# Stepwise mutation of a minibinder against a cyanobacterial acyl carrier protein

The target was an acyl carrier protein from Cyanophyceae, possibly one domain of a larger chain.

Target sequence: MTIQQVSTISLPDNATTDAGKQPLTNAEVQAWLISYLSELLEIDQSEIDVNVPFERYGLDSSAAIGLTGDLENLLGYELEPTILYDYPTIEVLSEQLVAA

Starting binder, 67 residues: NRSRRDKKEIRRELREKWKEWRKRQKEFRRLIDSGEAGGEEAIRLLIDFEILAAEIALLFRLLMKAD

Computed backbone of the complex, before any changes:
């Protein structure tokens, strides 16, 4: 019960093996990021502004590393470790990820 | 232009550490899933994973400061 009760968010690769091809839309990536920050920060999604830098929400380096890793799992490809530094808001990040 | 060169070197090292961190995380995850998270190998991987994560965080901070 205990490990299985940990949300599937923590175990994305083995438990939620995605189909090989999933072109996510900008809206889907933004919704994921909003939900992620909402859960991480324990605030309502309505309090998350897609134009506010991640740094402004107090995202520490450990959380940024974890978010980037989870984002790689969502997208199914590897990201540069500096991606949140290079594209520091949900808006510009999602645009970059979809344009690739 | 040492500042620009320093950023390049920091980004290169960050990529290398990030690849290694990714490998350690996957190895550790596999041991957790198999129920071997209490073994000596799992402890060693956890230590390596945390050291790499700390190094990555430091490099990221250095990169942000160079801006």
């Amino acid at each position: 019960m205990t490990i299985q009760q940990v949300s599937t968010i923590s175990l994305p690769d083995n438990a939620t093996t995605d189909a090989g091809k999933q072109p996510l839309t900008n809206a889907e990536v933004q919704a994921w990021l909003i939900s992620y920050l909402s859960e991480l920060l324990e605030i309502d999604q309505s309090e998350i502004d897609v134009n506010v830098p991640f740094e402004r929400y107090g995202l520490d380096s450990s959380a940024a590393i974890g978010l980037t890793g989870d984002l790689e799992n969502l997208l199914g490809y590897e990201l540069e470790p500096t991606i949140l530094y290079d594209y520091p808001t949900i808006e510009v990040l999602s645009e970059q990820l979809v344009a690739a | 232009n040492r500042s620009r060169r320093d950023k390049k070197e920091i980004r290169r090292e960050l990529r290398e550490k990030w690849k290694e961190w990714r490998k350690r995380q996957k190895e550790f995850r596999r041991l957790i899933d198999s129920g071997e998270a209490g073994g000596e190998e799992a402890i060693r991987l956890l230590i390596d994973f945390e050291i790499l994560a700390a190094e990555i965080a430091l490099l990221f901070r250095l990169l942000m400061k160079a801006d």

The target's site comprised helical residues between Glu55 and Asn73, a loop from Glu78 to Thr82, and the helical Tyr85 and Asp86. All structures and changes in binding were computed, and none was confirmed by measurement. The two-helix starting binder could not be placed confidently on the target. Each step mutated the working design, the best binder up to that point.

## Step 1

With Trp18 to Phe and Leu63 to Phe engineered into the binder, the target was predicted to find it a far tighter partner. A defined complex emerged: Phe18, on helix 1, lay against target Ile65, Thr68 and Pro81, and Phe63, on helix 2, against target Thr82 and Tyr85. Both rings plausibly suited these largely nonpolar surfaces, and both were carried forward.

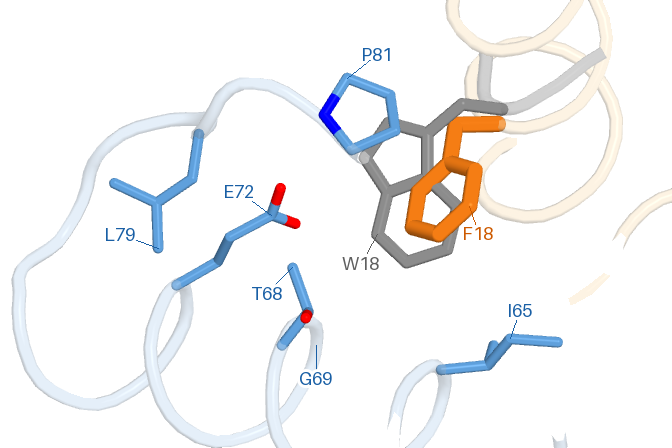
Trp18 to Phe near target Ile65, Thr68 and Pro81, with the old side chain gray, the new one orange and target residues blue. Only one of the repeated predictions is pictured each time, with dashes for its possible hydrogen bonds; some don't hold up in repeat predictions, and the text doesn't count them.

## Step 2

If given Arg15 to Asp, Phe49 to Tyr, Ile56 to Leu and Phe60 to Met, the binder was expected to bind worse. Arg15 had formed a salt bridge with target Glu80, whereas Asp15 set like charges together, a probable penalty. Met60 also lacked the former ring's contact with target Tyr85. The set was discarded.

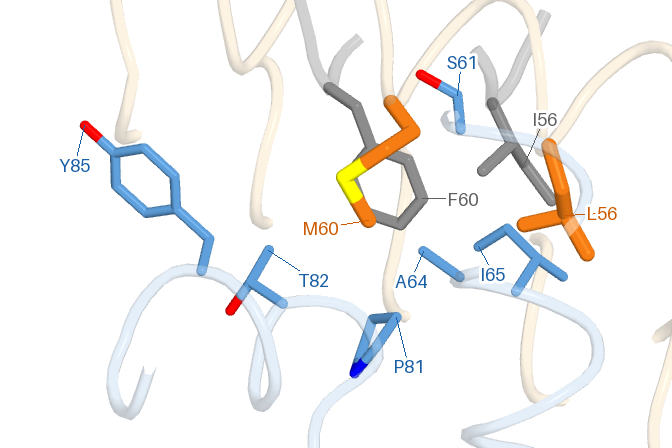
Phe60 to Met and Ile56 to Leu beside target Ser61, Ile65 and Tyr85.

## Step 3

Given Arg2 to Pro, Phe18 to Ser, Ile32 to Val and Leu58 to Ala, the model expected greatly diminished binding. Only position 18 had engaged the target, and the small, polar serine merely grazed target Pro81. The binder shifted, and its Arg22 lost target Glu78 and Leu79. None was kept.

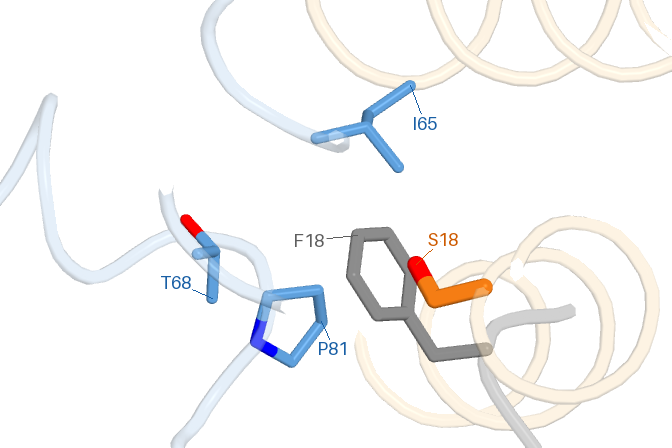
Phe18 to Ser near target Ile65, Thr68 and Pro81.

## Step 4

Leu62 to Glu with Phe63 to Leu made a far looser predicted partner and was rejected. Leu63 still met target Tyr85 but not Thr82, and binder Phe60 lost target Tyr85. Position 62 made no steady contact, though a charge there might have disturbed the binder's fold.

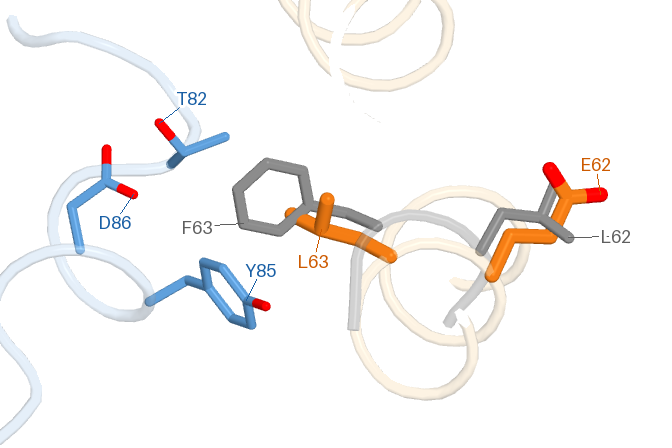
Phe63 to Leu and Leu62 to Glu near target Thr82, Tyr85 and Asp86.

## Step 5

With Phe18 to Ala and Ala57 to Met, the binder was predicted to bind far worse, and both were dropped. No reliable complex remained. Alanine presumably could not cover the ring's patch, while methionine may have crowded target Ser61, which Ala57 had just brushed.

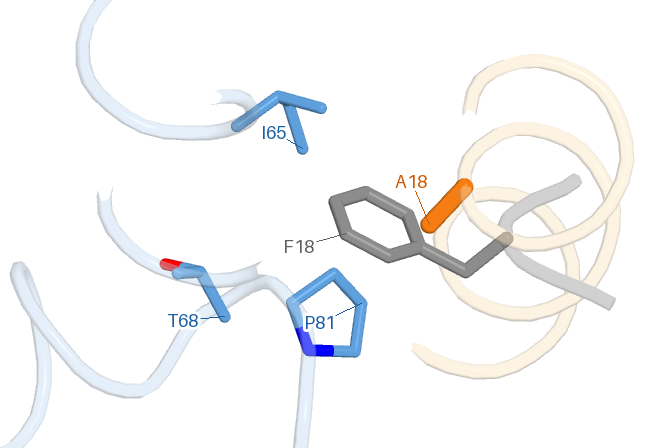
Phe18 to Ala near target Ile65, Thr68 and Pro81.

## Step 6

Given Leu14 to Ile, Arg22 to Tyr, Phe60 to Leu and Phe63 to Leu, expected binding fell sharply, and the binder's placement became uncertain. Arg22 had paired with target Glu72 and Glu78 and hydrogen-bonded to the Leu79 backbone; neutral tyrosine could not form those salt bridges. Two rings also went, so the cause was not isolated. The working design stood.

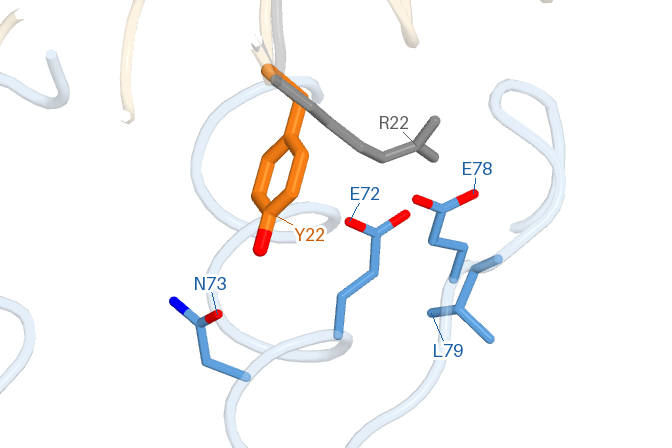
Arg22 to Tyr, laid onto the earlier pose, near target Glu72, Glu78 and Leu79.

## Step 7

With Gln25 to Arg and Met64 to Lys, the target was predicted to find the binder a tighter partner. Gln25 had lacked steady contacts; as the binder shifted, Arg25 met target Gly69 and formed a salt bridge with Asp70. Lys64 preserved methionine's packing against target Tyr85 and added a salt bridge with Glu55. Both charges appeared to complement this acidic surface and entered the working design.

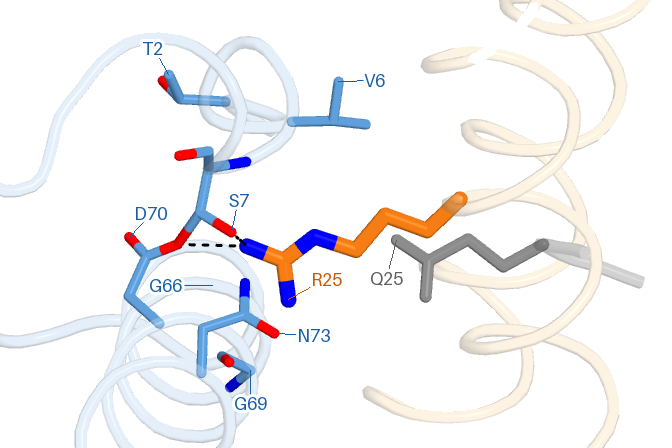
Gln25 to Arg near target Gly69, Asp70 and Asn73.

## Step 8

If given Leu14 to Trp and Ala57 to Gln, the binder was expected to bind far worse. It could no longer be placed with confidence. Leu14 had rested on target Pro81 and Ala57 beside target Ser61, so either larger replacement may have lacked room. Neither was retained.

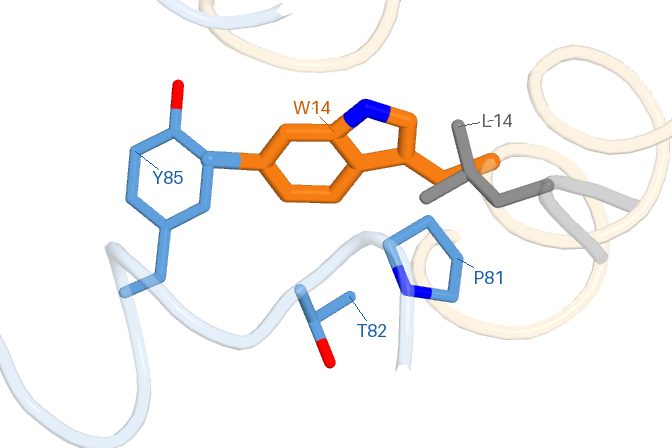
Leu14 to Trp near target Pro81, Thr82 and Tyr85.

## Step 9

Given Trp21 to Asp, Glu50 to Val, Ala53 to Met and Ile56 to Val, the model expected much weaker binding. Asp21 abandoned tryptophan's contacts with target Ile65 and Gly69, Val56 scarcely reached Ile65, and binder Arg25 lost target Asp70. New packing of Met53 on target Ile65 evidently did not compensate, and the set was discarded.

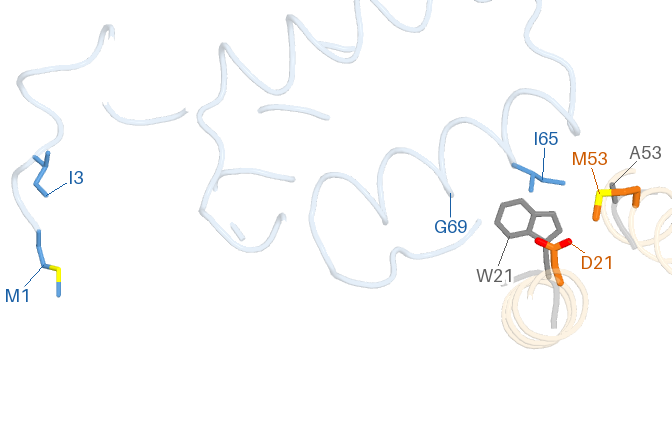
Trp21 to Asp and Ala53 to Met near target Ile65 and Gly69.

## Step 10

Arg25 to Ile, Ile32 to Val, Phe60 to Leu and Phe63 to Leu together made a far looser predicted partner. The binder moved, and Ile25 touched target Val6 instead of Gly69 and Asp70. Leu60 gave up target Ile65, Pro81 and Tyr85, and Leu63 lost target Thr82, suggesting that leucine covered too little surface. None was adopted.

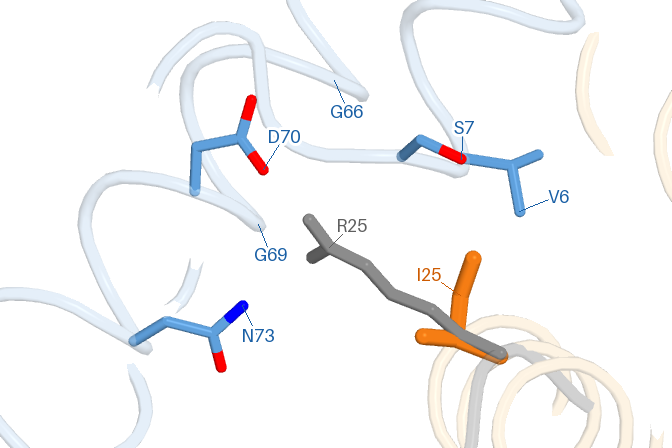
Arg25 to Ile near target Val6, Gly69 and Asp70.

## Step 11

With Phe18 to Glu, Ile32 to Leu, Ala57 to Met and Phe60 to His, the binder was predicted to bind far worse. No dependable pose survived, possibly because charged or polar groups replaced both rings that had met target Ile65 and Pro81. The working design was unchanged.

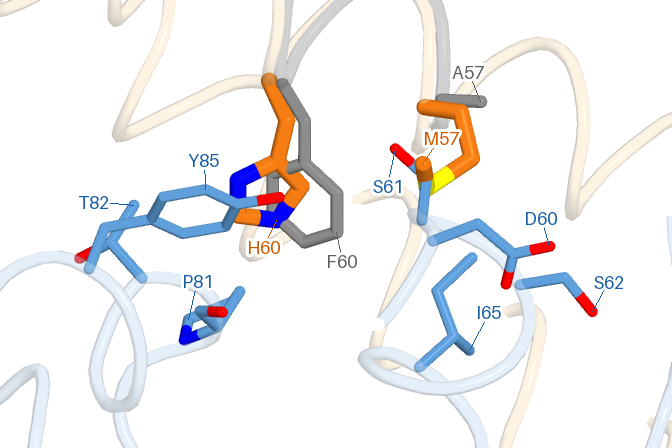
Phe60 to His and Ala57 to Met, laid onto the earlier pose, near target Ser61, Ile65 and Tyr85.

## Step 12

Given Arg29 to Tyr and Phe63 to Ile, expected binding was greatly diminished, and both were rejected. Position 29 made no steady contact either way. Ile63 only skimmed target Thr82 and Tyr85, and binder Phe60 lost Tyr85, again suggesting a need for a flat ring at 63.

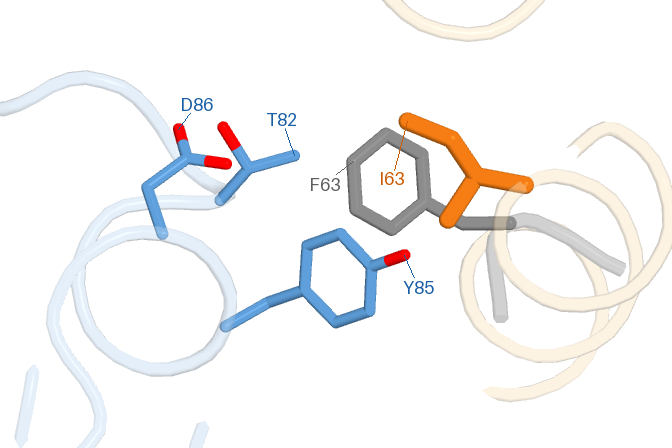
Phe63 to Ile near target Thr82, Tyr85 and Asp86.

## Step 13

With Glu50 to Leu and Ala53 to Leu, the target was predicted to find the binder an essentially unchanged partner. Leu53 packed against target Ile65, which alanine had hardly touched, while position 50 stayed out of contact. The added packing brought no evident benefit, and neither was kept.

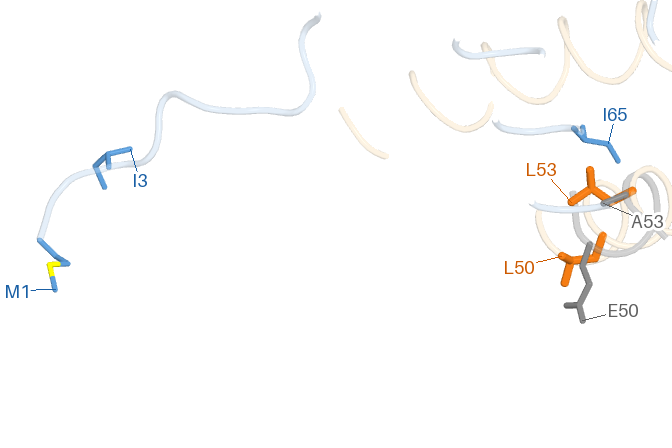
Ala53 to Leu and Glu50 to Leu near target Met1, Ile3 and Ile65.

## Step 14

If given Arg11 to Phe and Phe63 to Trp, the binder was expected to bind far worse. Phe11 touched target Thr82 but forfeited arginine's hydrogen bond to it and salt bridge with target Asp86. Trp63 held its contacts, yet its bulk may have displaced binder Phe60, which lost target Ile65 and Pro81. Both were dropped.

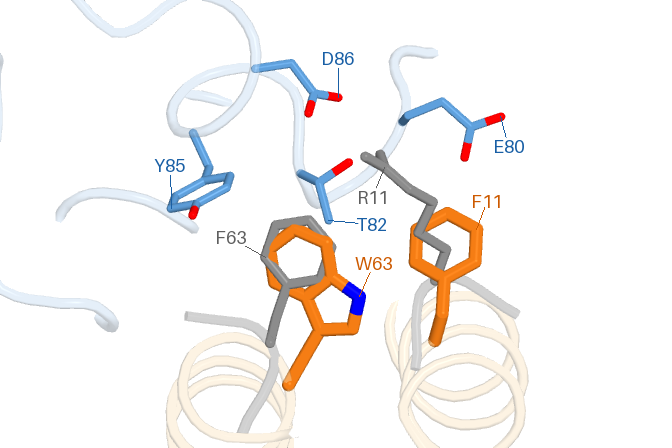
Phe63 to Trp and Arg11 to Phe near target Thr82, Tyr85 and Asp86.

## Step 15

Given Phe18 to Asn and Phe60 to Tyr, the model expected severely diminished binding, without a trustworthy pose. Asparagine probably suited target Ile65 and Pro81 poorly, so tyrosine's extra hydroxyl could not be judged separately. Neither was adopted.

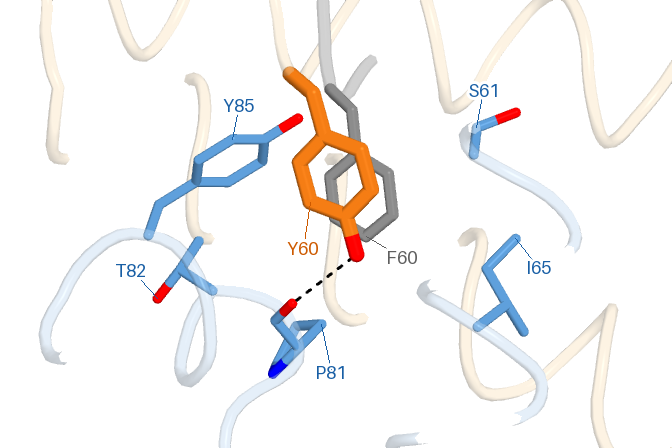
Phe60 to Tyr near target Ile65, Pro81 and Tyr85.

## Step 16

Arg15 to Leu with Trp21 to Tyr made a far looser predicted partner and was rejected. Leu15 retained target Pro81 but lost the salt bridge with Glu80. Tyr21 retained target Ile65 but not Gly69, whose lack of a side chain may favor tryptophan's broader ring.

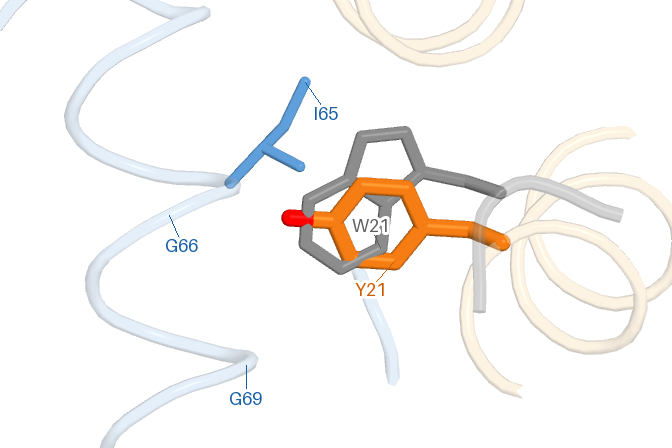
Trp21 to Tyr near target Ile65, Gly66 and Gly69.

## Step 17

With Glu50 to Tyr and Ala53 to Phe, the binder was predicted to bind much as before. Phe53 reached target Ser62 and Ile65, while Tyr50 found no steady partner. These positions seemed tolerant of bulk without profiting from it, and the working design stood.

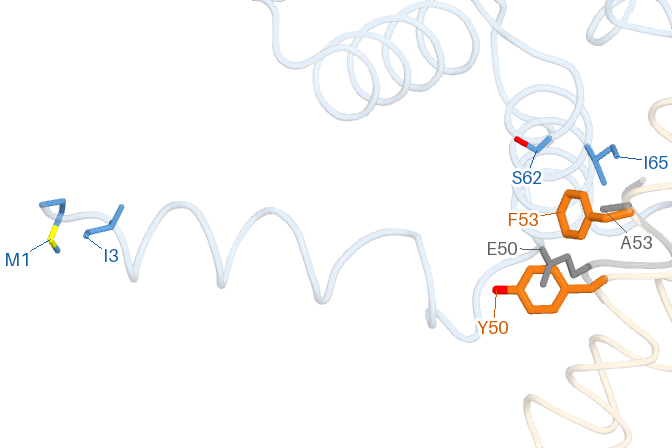
Ala53 to Phe and Glu50 to Tyr near target Ser62 and Ile65.

## Step 18

Given Asn1 to Ser, Leu14 to Met, Ile56 to Met and Arg61 to Asp, the model expected improved binding. Met14 extended leucine's contact with target Pro81 to Thr82, Met56 kept target Ile65, and Ser1 remained uninvolved. Unlike the arginine, binder Asp61 hydrogen-bonded to target Ser61. Binder Lys7 gained target Tyr85, although Phe60 lost target Pro81. Flexible methionines and the new hydrogen bond may have improved the fit, but none was tested alone. All four were kept.

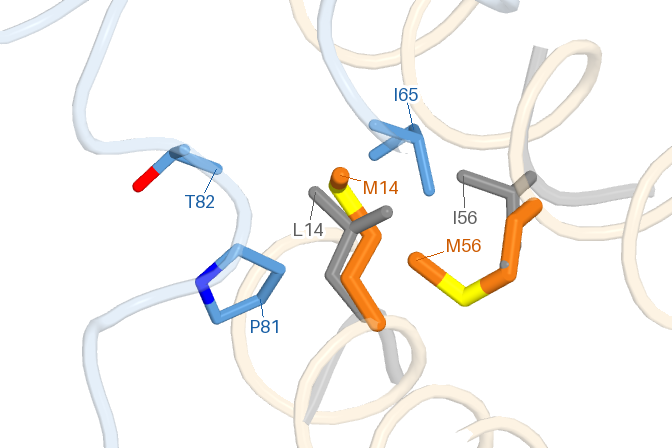
Leu14 to Met and Ile56 to Met near target Ile65, Pro81 and Thr82.

## What the predictions favored

The best design combined steps 1, 7 and 18. It had a confidently modelled interface and far better predicted binding than the start.

Final binder: SRSRRDKKEIRREMREKFKEWRKRRKEFRRLIDSGEAGGEEAIRLLIDFEILAAEMALLFDLFKKAD

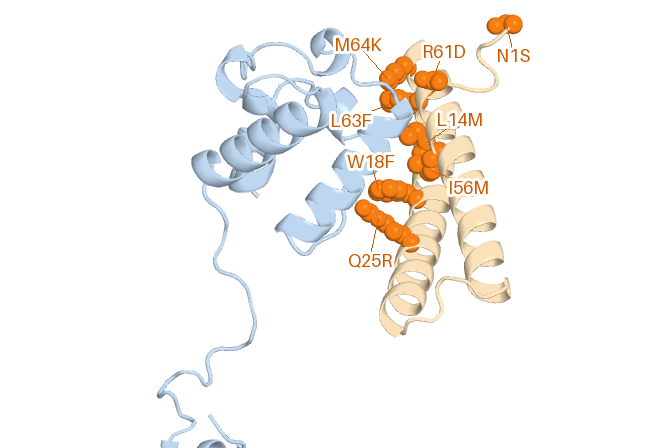
The final complex, with the target pale blue, the binder pale orange and side chains differing from the start as orange spheres.

The predictions favored an aromatic core on target Ile65, Thr68, Gly69, Pro81, Thr82 and Tyr85, supplied by binder Phe18, Trp21, Phe60 and Phe63 and flanked by Met14 and Met56. Around it, they favored positive charges facing the target's acids: binder Arg11 with Asp86, Arg15 with Glu80, Arg22 with Glu72 and Glu78, Arg25 with Asp70, and Lys64 with Glu55. Beside target Ser61, the best design had a small residue at 57 and a hydrogen-bond acceptor at 61.

Because mutations came in groups, individual effects remained inferences. The predictions nevertheless argued against smaller or polar replacements for the core rings, removal of the interface arginines, tryptophan at 14 or 63, and enlargement of Ala57. Extra bulk at 50 and 53 offered no predicted advantage.